Scientist: What surface does this nanobody cover on DNA gyrase/topoisomerase IV subunit A from Rhodococcus? Here are the sequences, numbered sequentially rather than by an antibody scheme.

Target, possibly a single domain: MTSDQEQRLAILEAVQWAVDHPLDLVRIATDSDTESDAVSAIMRQSGLTEWQSEFCLSMPFRRLMRKNREQLAAELREVRKSMGQD

Starting nanobody: QVQLQESGGGTVQPGGSLKLSCSAAPELISSIIIMGWFRQAPGQEREFVAGIFWKSGSAYYADSVKGRFTISRDNAMNAVYLQMNSVKAEDTAVYYCAAAVVIEDGGLFTYYNYWGQGTQVTVSS

Structure prediction before any mutation:
């Protein structure tokens, strides 16, 4: 069973990986011939699931900006607290 | 006003099929990353069922429905569908359409931030 909060957590974890590894994400994108190849490469480097890896490619690039880091951290803390994981 | 609208709910026998639809308001379309379906049975937490990436069409599923349900999209109708096959009593729930929509302020990383009103699916003999 995957609750609303588990899905939200999974998305935020994908964003967190992308924010922590922006140069790897860009390199994967520029080196890949297809979206499928890029998704597979992200999975190998991150350990994320297939759909989480697709999310890394699908989110707006501006989400990687440094100014968003505190909000991302706050949302991660909030969702983890609501699930009893902090 | 109404941003996501579900339809297609009803009563179906075990082993039967039912197709749910969800339309998105035109102003949301350019900002949708994922559209998907969640469900909630009485006394239970709402759970994920299926999602589809709007631009690529890549779909993913909860283990409990994999192989039985198929999510699809129709770009021309701004809609997603949930084809429910081989339904079981455990599939009885209110089904909610949801979307992960990009917004610029106040909840930048709050995903599955748009929700429909829900449509009832009842699996009964």
């Amino acid at each position: 069973m995957t609750s609303d909060q588990e899905q939200r957590l999974a998305i935020l974890e994908a964003v967190q990986w992308a924010v922590d590894h922006p140069l790897d994400l860009v390199r994967i994108a520029t080196d890949s011939d297809t979206e499928s190849d890029a998704v597979s490469a992200i999975m190998r480097q991150s350990g994320l699931t297939e759909w989480q890896s697709e999310f890394c490619l699908s989110m707006p690039f501006r989400r990687l900006m440094r100014k968003n880091r505190e909000q991302l951290a706050a949302e991660l803390r909030e969702v983890r607290k609501s699930m009893g994981q902090d | 006003q109404v941003q996501l609208q579900e339809s297609g709910g009803g009563t179906v026998q075990p082993g039967g099929s039912l197709k749910l639809s969800c339309s998105a308001a035109p102003e949301l379309i350019s900002s949708i990353i994922i559209m998907g379906w969640f469900r909630q049975a009485p006394g239970q937490e709402r759970e994920f069922v299926a999602g589809i990436f709007w631009k690529s069409g890549s779909a993913y599923y909860a283990d409990s429905v994999k192989g039985r349900f198929t999510i699809s999209r129709d770009n021309a109708m701004n809609a997603v569908y949930l084809q429910m096959n081989s339904v079981k009593a455990e599939d009885t729930a209110v089904y909610y359409c949801a979307a992960a929509v990009v917004i610029e302020d106040g909840g930048l990383f709050t995903y599955y931030n748009y929700w429909g009103q829900g449509t009832q699916v009842t699996v009964s003999s």

Colleague: A mostly helical one. The target's Ile11, Leu12, Val15, Trp51, Phe55 and Leu72 offer hydrophobic surface, alongside charged Asp4, Glu54, Arg63 and Glu75. All structures and binding changes here are computational predictions, not observations.

Scientist: Take proline in place of Phe109 and lysine in place of Tyr111, in the binder's CDR3. Phe109 touches the target's Leu12, Val15, Leu72 and nearby residues, while Tyr111 meets Ile11 and Phe55.

Colleague: The pair is predicted to stabilize the complex and becomes the template. Pro109 meets the target's Met59, and Lys111 lies against Arg8 despite their like charges. The binder's Leu108 gains Val15, Val19 and Leu72, suggesting a better-seated loop, though neither mutation can be credited alone.

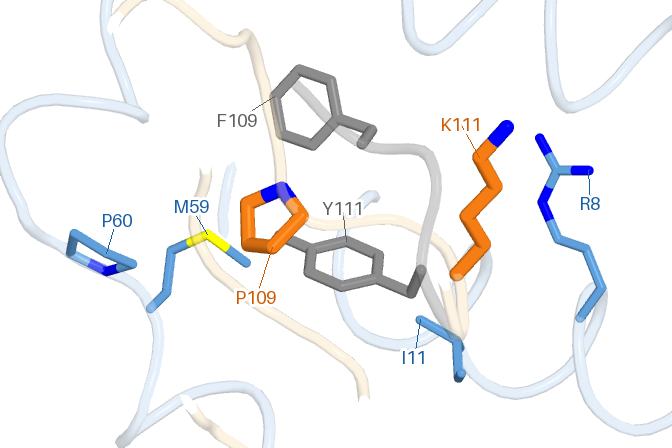
Proline in place of Phe109 and lysine in place of Tyr111 near target Arg8, Ile11 and Met59, with old side chains gray, new ones orange and target residues blue. Each close-up shows one of several predicted models, with close polar atoms joined by dashes; the text goes by what most predictions agree on, which may be fewer bonds.

Scientist: What about tyrosine in place of Ser58, glycine in place of Ala100 and tyrosine in place of Pro109? Ser58 hydrogen-bonds to the target's Glu54, Ala100 has no steady partner, and Pro109 touches Met59.

Colleague: That variant is far inferior by the score. The model cannot place it reliably, so contacts offer no explanation.

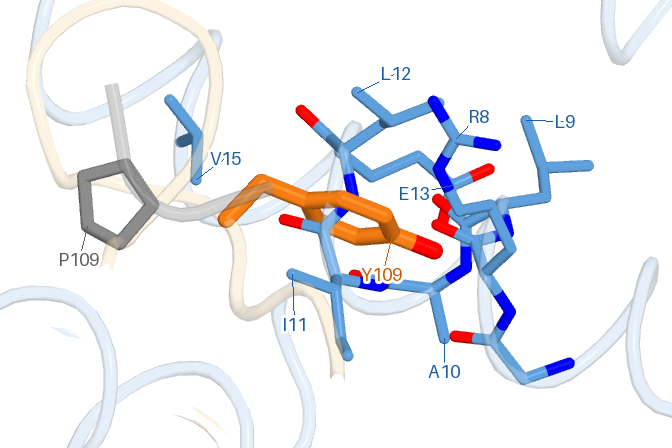
Tyrosine in place of Pro109, overlaid on the template's pose near target Arg8, Ile11 and Leu12.

Scientist: And tyrosine in place of Gly107, whose backbone hydrogen-bonds to the target's Arg63?

Colleague: Binding is much less likely, by the model. Tyr107 touches the target's Gln71, but the backbone bond disappears. The loop may need glycine's small size or unusual backbone freedom here.

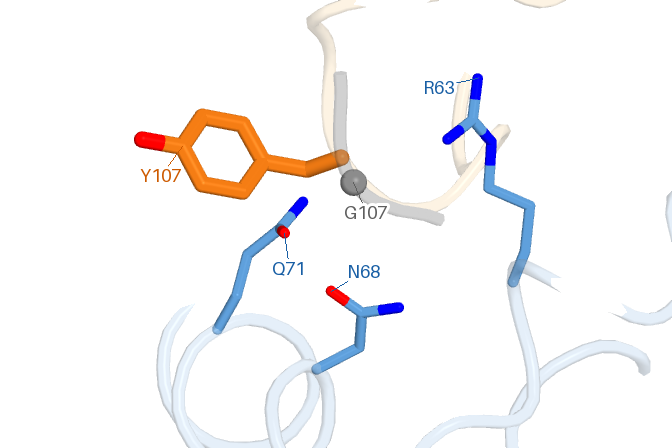
Tyrosine in place of Gly107, with target Arg63, Asn68 and Gln71.

Scientist: Consider glycine in place of Pro109, beside the target's Met59, with proline in place of Thr110, which touches Leu12 and Val15 and hydrogen-bonds to Glu75.

Colleague: Together they are predicted to destabilize the complex greatly. No dependable pose emerges. Shifting the rigid proline and removing threonine's hydroxyl could both matter, but that is conjecture.

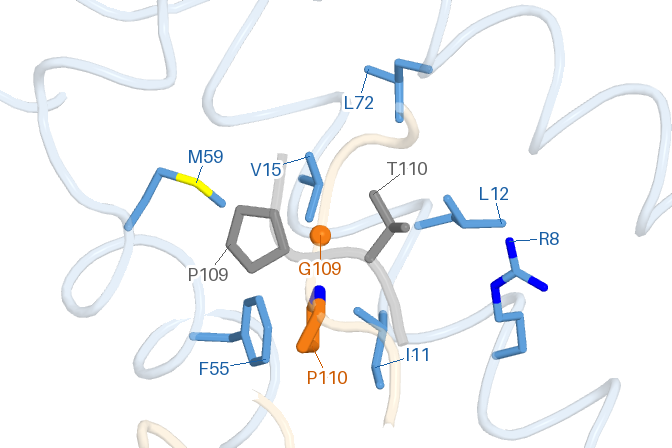
Glycine in place of Pro109 and proline in place of Thr110, overlaid on the template's pose near target Leu12, Val15 and Met59.

Scientist: In CDR2, Tyr60 rests against the target's Trp51 and hydrogen-bonds to Gln7. How does asparagine in place of Tyr60 fare?

Colleague: It is inferior by the score. Asn60 keeps Trp51, which the binder's Ile34 now touches too, but loses Gln7. A small amide probably makes a poorer partner for tryptophan than a ring does.

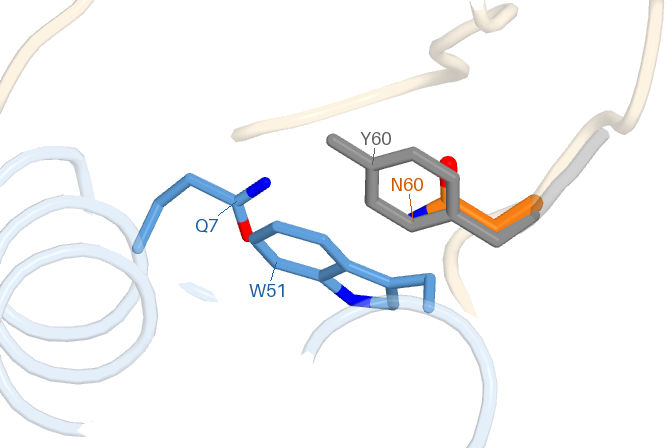
Asparagine in place of Tyr60, with target Gln7 and Trp51.

Scientist: Suppose the only mutation is tyrosine in place of Pro109, the neighbour of the target's Met59.

Colleague: The model makes that variant far less likely to bind. Tyr109 meets the target's Phe55, while the binder's Leu108 loses Val15, Val19 and Arg63. Proline probably holds the loop in a shape that seats this leucine. The same mutation could account for the earlier triple variant's result.

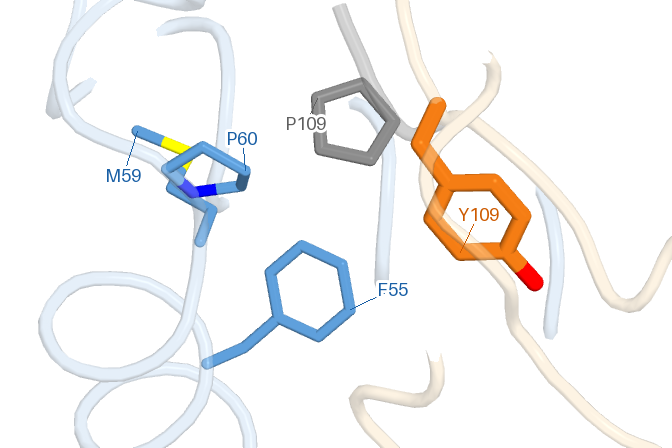
Tyrosine in place of Pro109, with target Phe55, Met59 and Pro60.

Scientist: What of valine in place of Ile33, glycine in place of Phe53 and threonine in place of Ser58? On the target, Ile33 touches Phe55, Phe53 covers Trp51, Glu54 and Phe55, and Ser58 bonds to Glu54.

Colleague: A large destabilization of the complex is predicted. Val33 keeps Phe55 and adds the target's own Ser58, Gly53 only grazes Glu54, and Thr58 trades its hydrogen bond for contact with Glu50. Losing the aromatic ring is a plausible cause, though it isn't isolated.

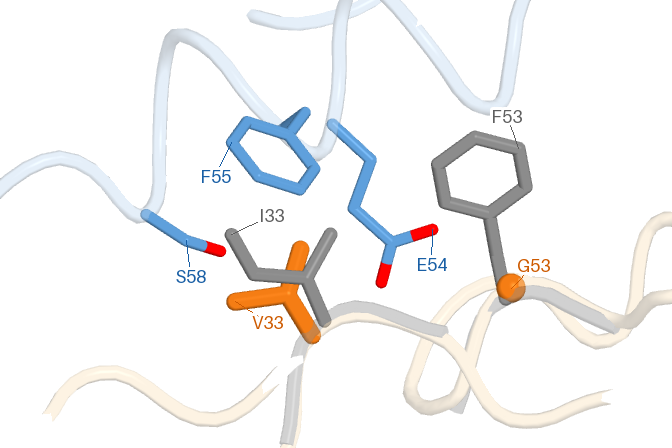
Valine in place of Ile33 and glycine in place of Phe53, with target Glu54, Phe55 and Ser58.

Scientist: And lysine in place of Tyr60, the partner of the target's Gln7 and Trp51?

Colleague: By the score, it is inferior to the template. Lys60 retains only Trp51, although the binder's Ile34 gains Trp51 and Leu108 gains Met59. A flexible chain may fit the tryptophan less well than a flat ring.

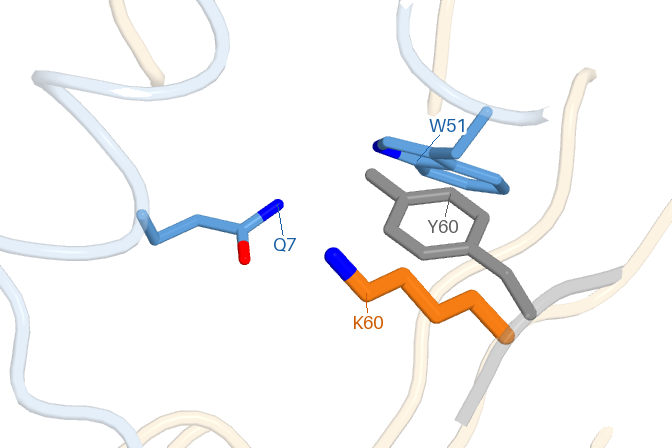
Lysine in place of Tyr60, with target Gln7 and Trp51.

Scientist: Take alanine in place of Leu108 with glutamine in place of Thr110. Leu108 touches the target's Val15, Val19, Arg63, Asn68 and Leu72, with a backbone bond to Gln71. Thr110 meets Leu12, Val15 and Glu75.

Colleague: This variant is much less likely to bind, by the model, and its position on the target is uncertain. Both mutations alter residues lying on the hydrophobic patch around Val15, so either could be responsible.

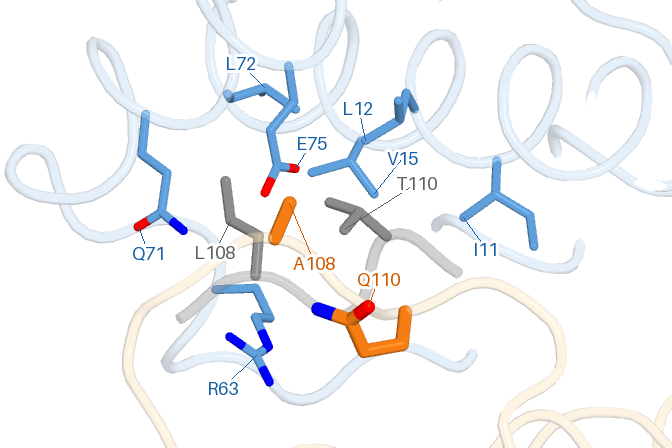
Alanine in place of Leu108 and glutamine in place of Thr110, with target Leu12, Val15, Leu72 and Glu75.

Scientist: How about histidine in place of Tyr60, again starting from contacts with the target's Gln7 and Trp51?

Colleague: Histidine is superior by the score, and this variant becomes the template. His60 touches Trp51, as does the binder's Ile34, while both position 60 and Tyr112 lose Gln7. Asparagine and lysine also lose the Gln7 bond and bring in Ile34, so histidine's aromatic ring probably sets it apart. The contacts don't explain its advantage over tyrosine.

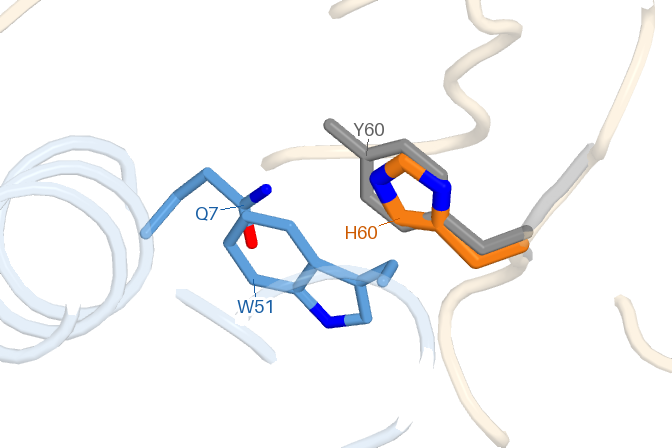
Histidine in place of Tyr60, with target Gln7 and Trp51.

Scientist: What about valine in place of Phe53 and valine in place of Leu108? Phe53 covers the target's Trp51, Glu54 and Phe55, and Leu108 now spans Val15, Val19, Met59, Arg63, Asn68 and Leu72.

Colleague: They are predicted to destabilize the complex substantially. Val53 keeps only Glu54, and Val108 loses Val19, Met59 and Leu72. Valine seems too short to reach these hydrophobic partners, though the two effects can't be separated.

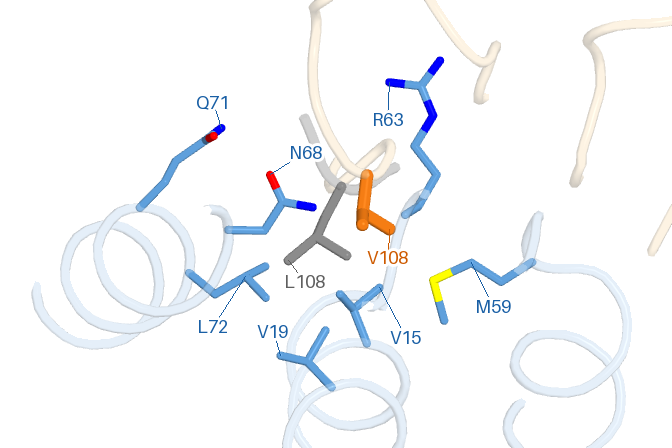
Valine in place of Leu108, with target Val15, Val19, Met59 and Leu72.

Scientist: Then leucine in place of Phe53, asparagine in place of Ser58 and isoleucine in place of Leu108? Phe53 and Leu108 start with those same partners, and Ser58 with its bond to the target's Glu54.

Colleague: The combination is far inferior by the score. Leu53 and Asn58 preserve the old contacts, but Ile108 loses Val19, Arg63 and Leu72, and the binder's Pro109 leaves Met59. Branching close to the backbone, as in valine, may suit position 108 poorly, although the other mutations could contribute.

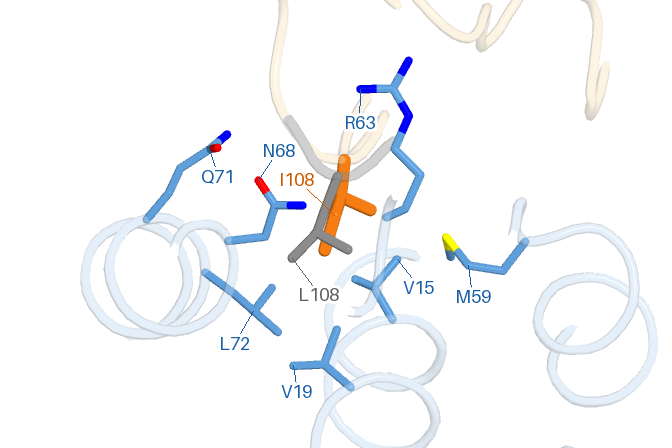
Isoleucine in place of Leu108, with target Val15, Val19, Arg63 and Leu72.

Scientist: And histidine in place of Thr110, which touches the target's Leu12 and Val15 and hydrogen-bonds to Glu75?

Colleague: By the model, binding becomes far less likely. His110 still touches Leu12 and Glu75 but loses Val15 and the hydrogen bond. A new salt bridge from the binder's Glu104 to the target's Arg62 evidently doesn't compensate. Threonine's methyl and hydroxyl seem suited to this partly hydrophobic, partly charged spot.

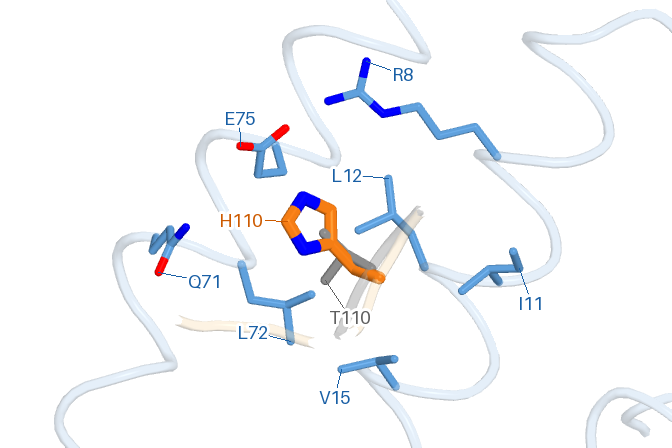
Histidine in place of Thr110, with target Leu12, Val15 and Glu75.

Scientist: What does glutamine in place of Thr110 do alone, given those same partners?

Colleague: It too is predicted to destabilize the complex greatly. Gln110 loses Val15 and the Glu75 bond, while the binder's Leu108 loses Val19 and Pro109 loses Met59. Polarity alone seems insufficient without threonine's compact shape. This could also explain the result when glutamine accompanies Ala108.

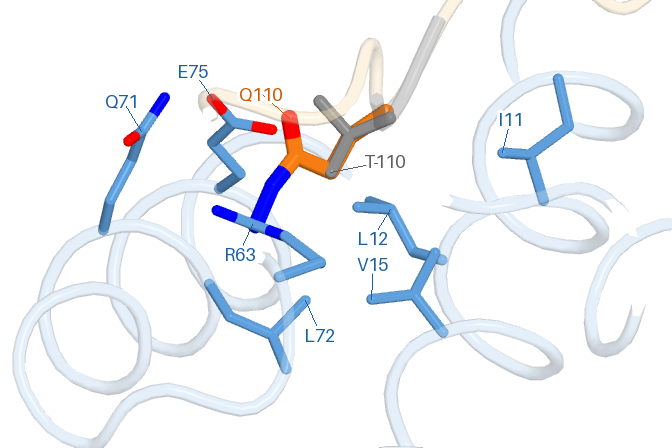
Glutamine in place of Thr110, with target Leu12, Val15 and Glu75.

Scientist: How about valine in place of Ile103, whose backbone hydrogen-bonds to the target's Arg63?

Colleague: It is about level by the score, so the template stays. Val103 keeps the bond, which presumably depends little on the side chain.

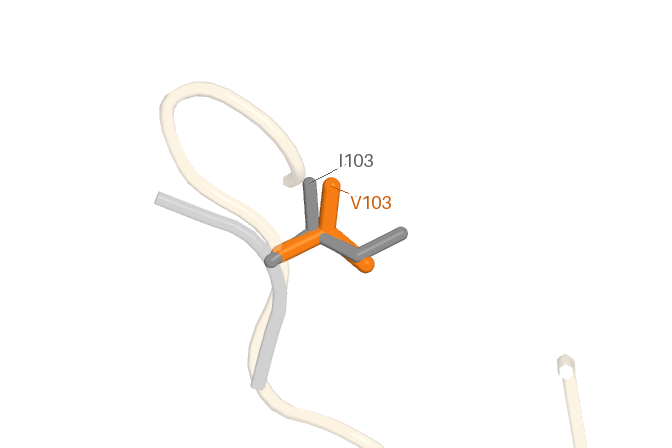
Valine in place of Ile103, with no target residue close enough to draw.

Scientist: Consider leucine in place of Ala100, glycine in place of Ile103 and glutamate in place of Asn113. Only Ile103 has a steady contact, its backbone bond to the target's Arg63.

Colleague: This variant is predicted to stabilize the complex and becomes the template. Leu100 reaches the target's Ile11 and Phe55, Gly103 keeps the bond, and Glu113 has no steady partner. The binder's Gly106 switches its backbone bond from Arg63 to Asn68, Pro109 gains Phe55, and Thr110 gains a backbone bond to Arg8. Leucine filling hydrophobic space is a plausible reason, but no variant isolates it.

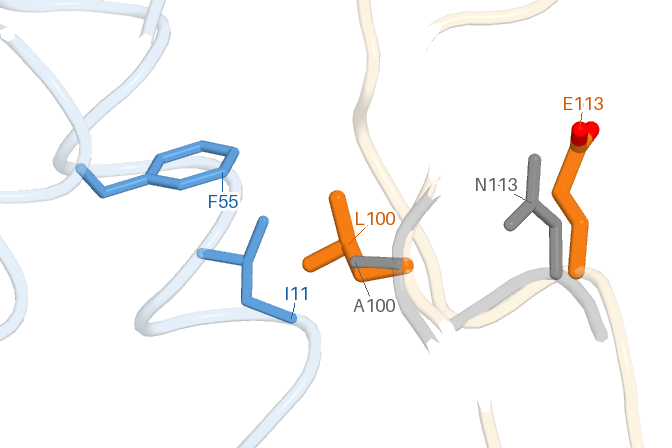
Leucine in place of Ala100 and glutamate in place of Asn113, with target Ile11 and Phe55.

Scientist: Which design comes out best overall?

Colleague: That one, carrying His60, Leu100, Gly103, Pro109, Lys111 and Glu113. It is far superior to the start by the score, with a confidently predicted interface.

Its sequence is: QVQLQESGGGTVQPGGSLKLSCSAAPELISSIIIMGWFRQAPGQEREFVAGIFWKSGSAHYADSVKGRFTISRDNAMNAVYLQMNSVKAEDTAVYYCAALVVGEDGGLPTKYEYWGQGTQVTVSS

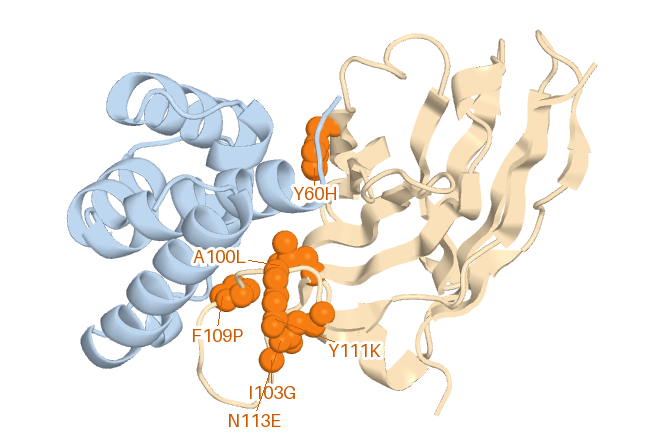
The whole final complex, with target pale blue, binder pale orange and side chains differing from the start as orange spheres.

Scientist: So what does this target want from a binder?

Colleague: The predictions favor a closely fitted CDR3: glycine at 107 bonding to the target's Arg63, leucine at 108 against Val15 and Val19, proline at 109 beside Met59, and threonine at 110 bridging Val15 and Glu75. Leucine at 100 plausibly helps by covering Ile11 and Phe55.

In CDR2, they favor histidine at 60 against the target's Trp51, and probably phenylalanine at 53 over Trp51 and Phe55, with the binder's serines 56 and 58 bonding to Glu54. Framework residues Arg46 and Phe48 hold the target's Asp4 and Thr2, though no variant tests them.

The predictions argue against tyrosine at 107 or 109, larger polar residues at 110, and asparagine or lysine at 60. Less certainly, since these mutations come only in combinations, they disfavor shrinking Phe53 and shortening or reshaping Leu108.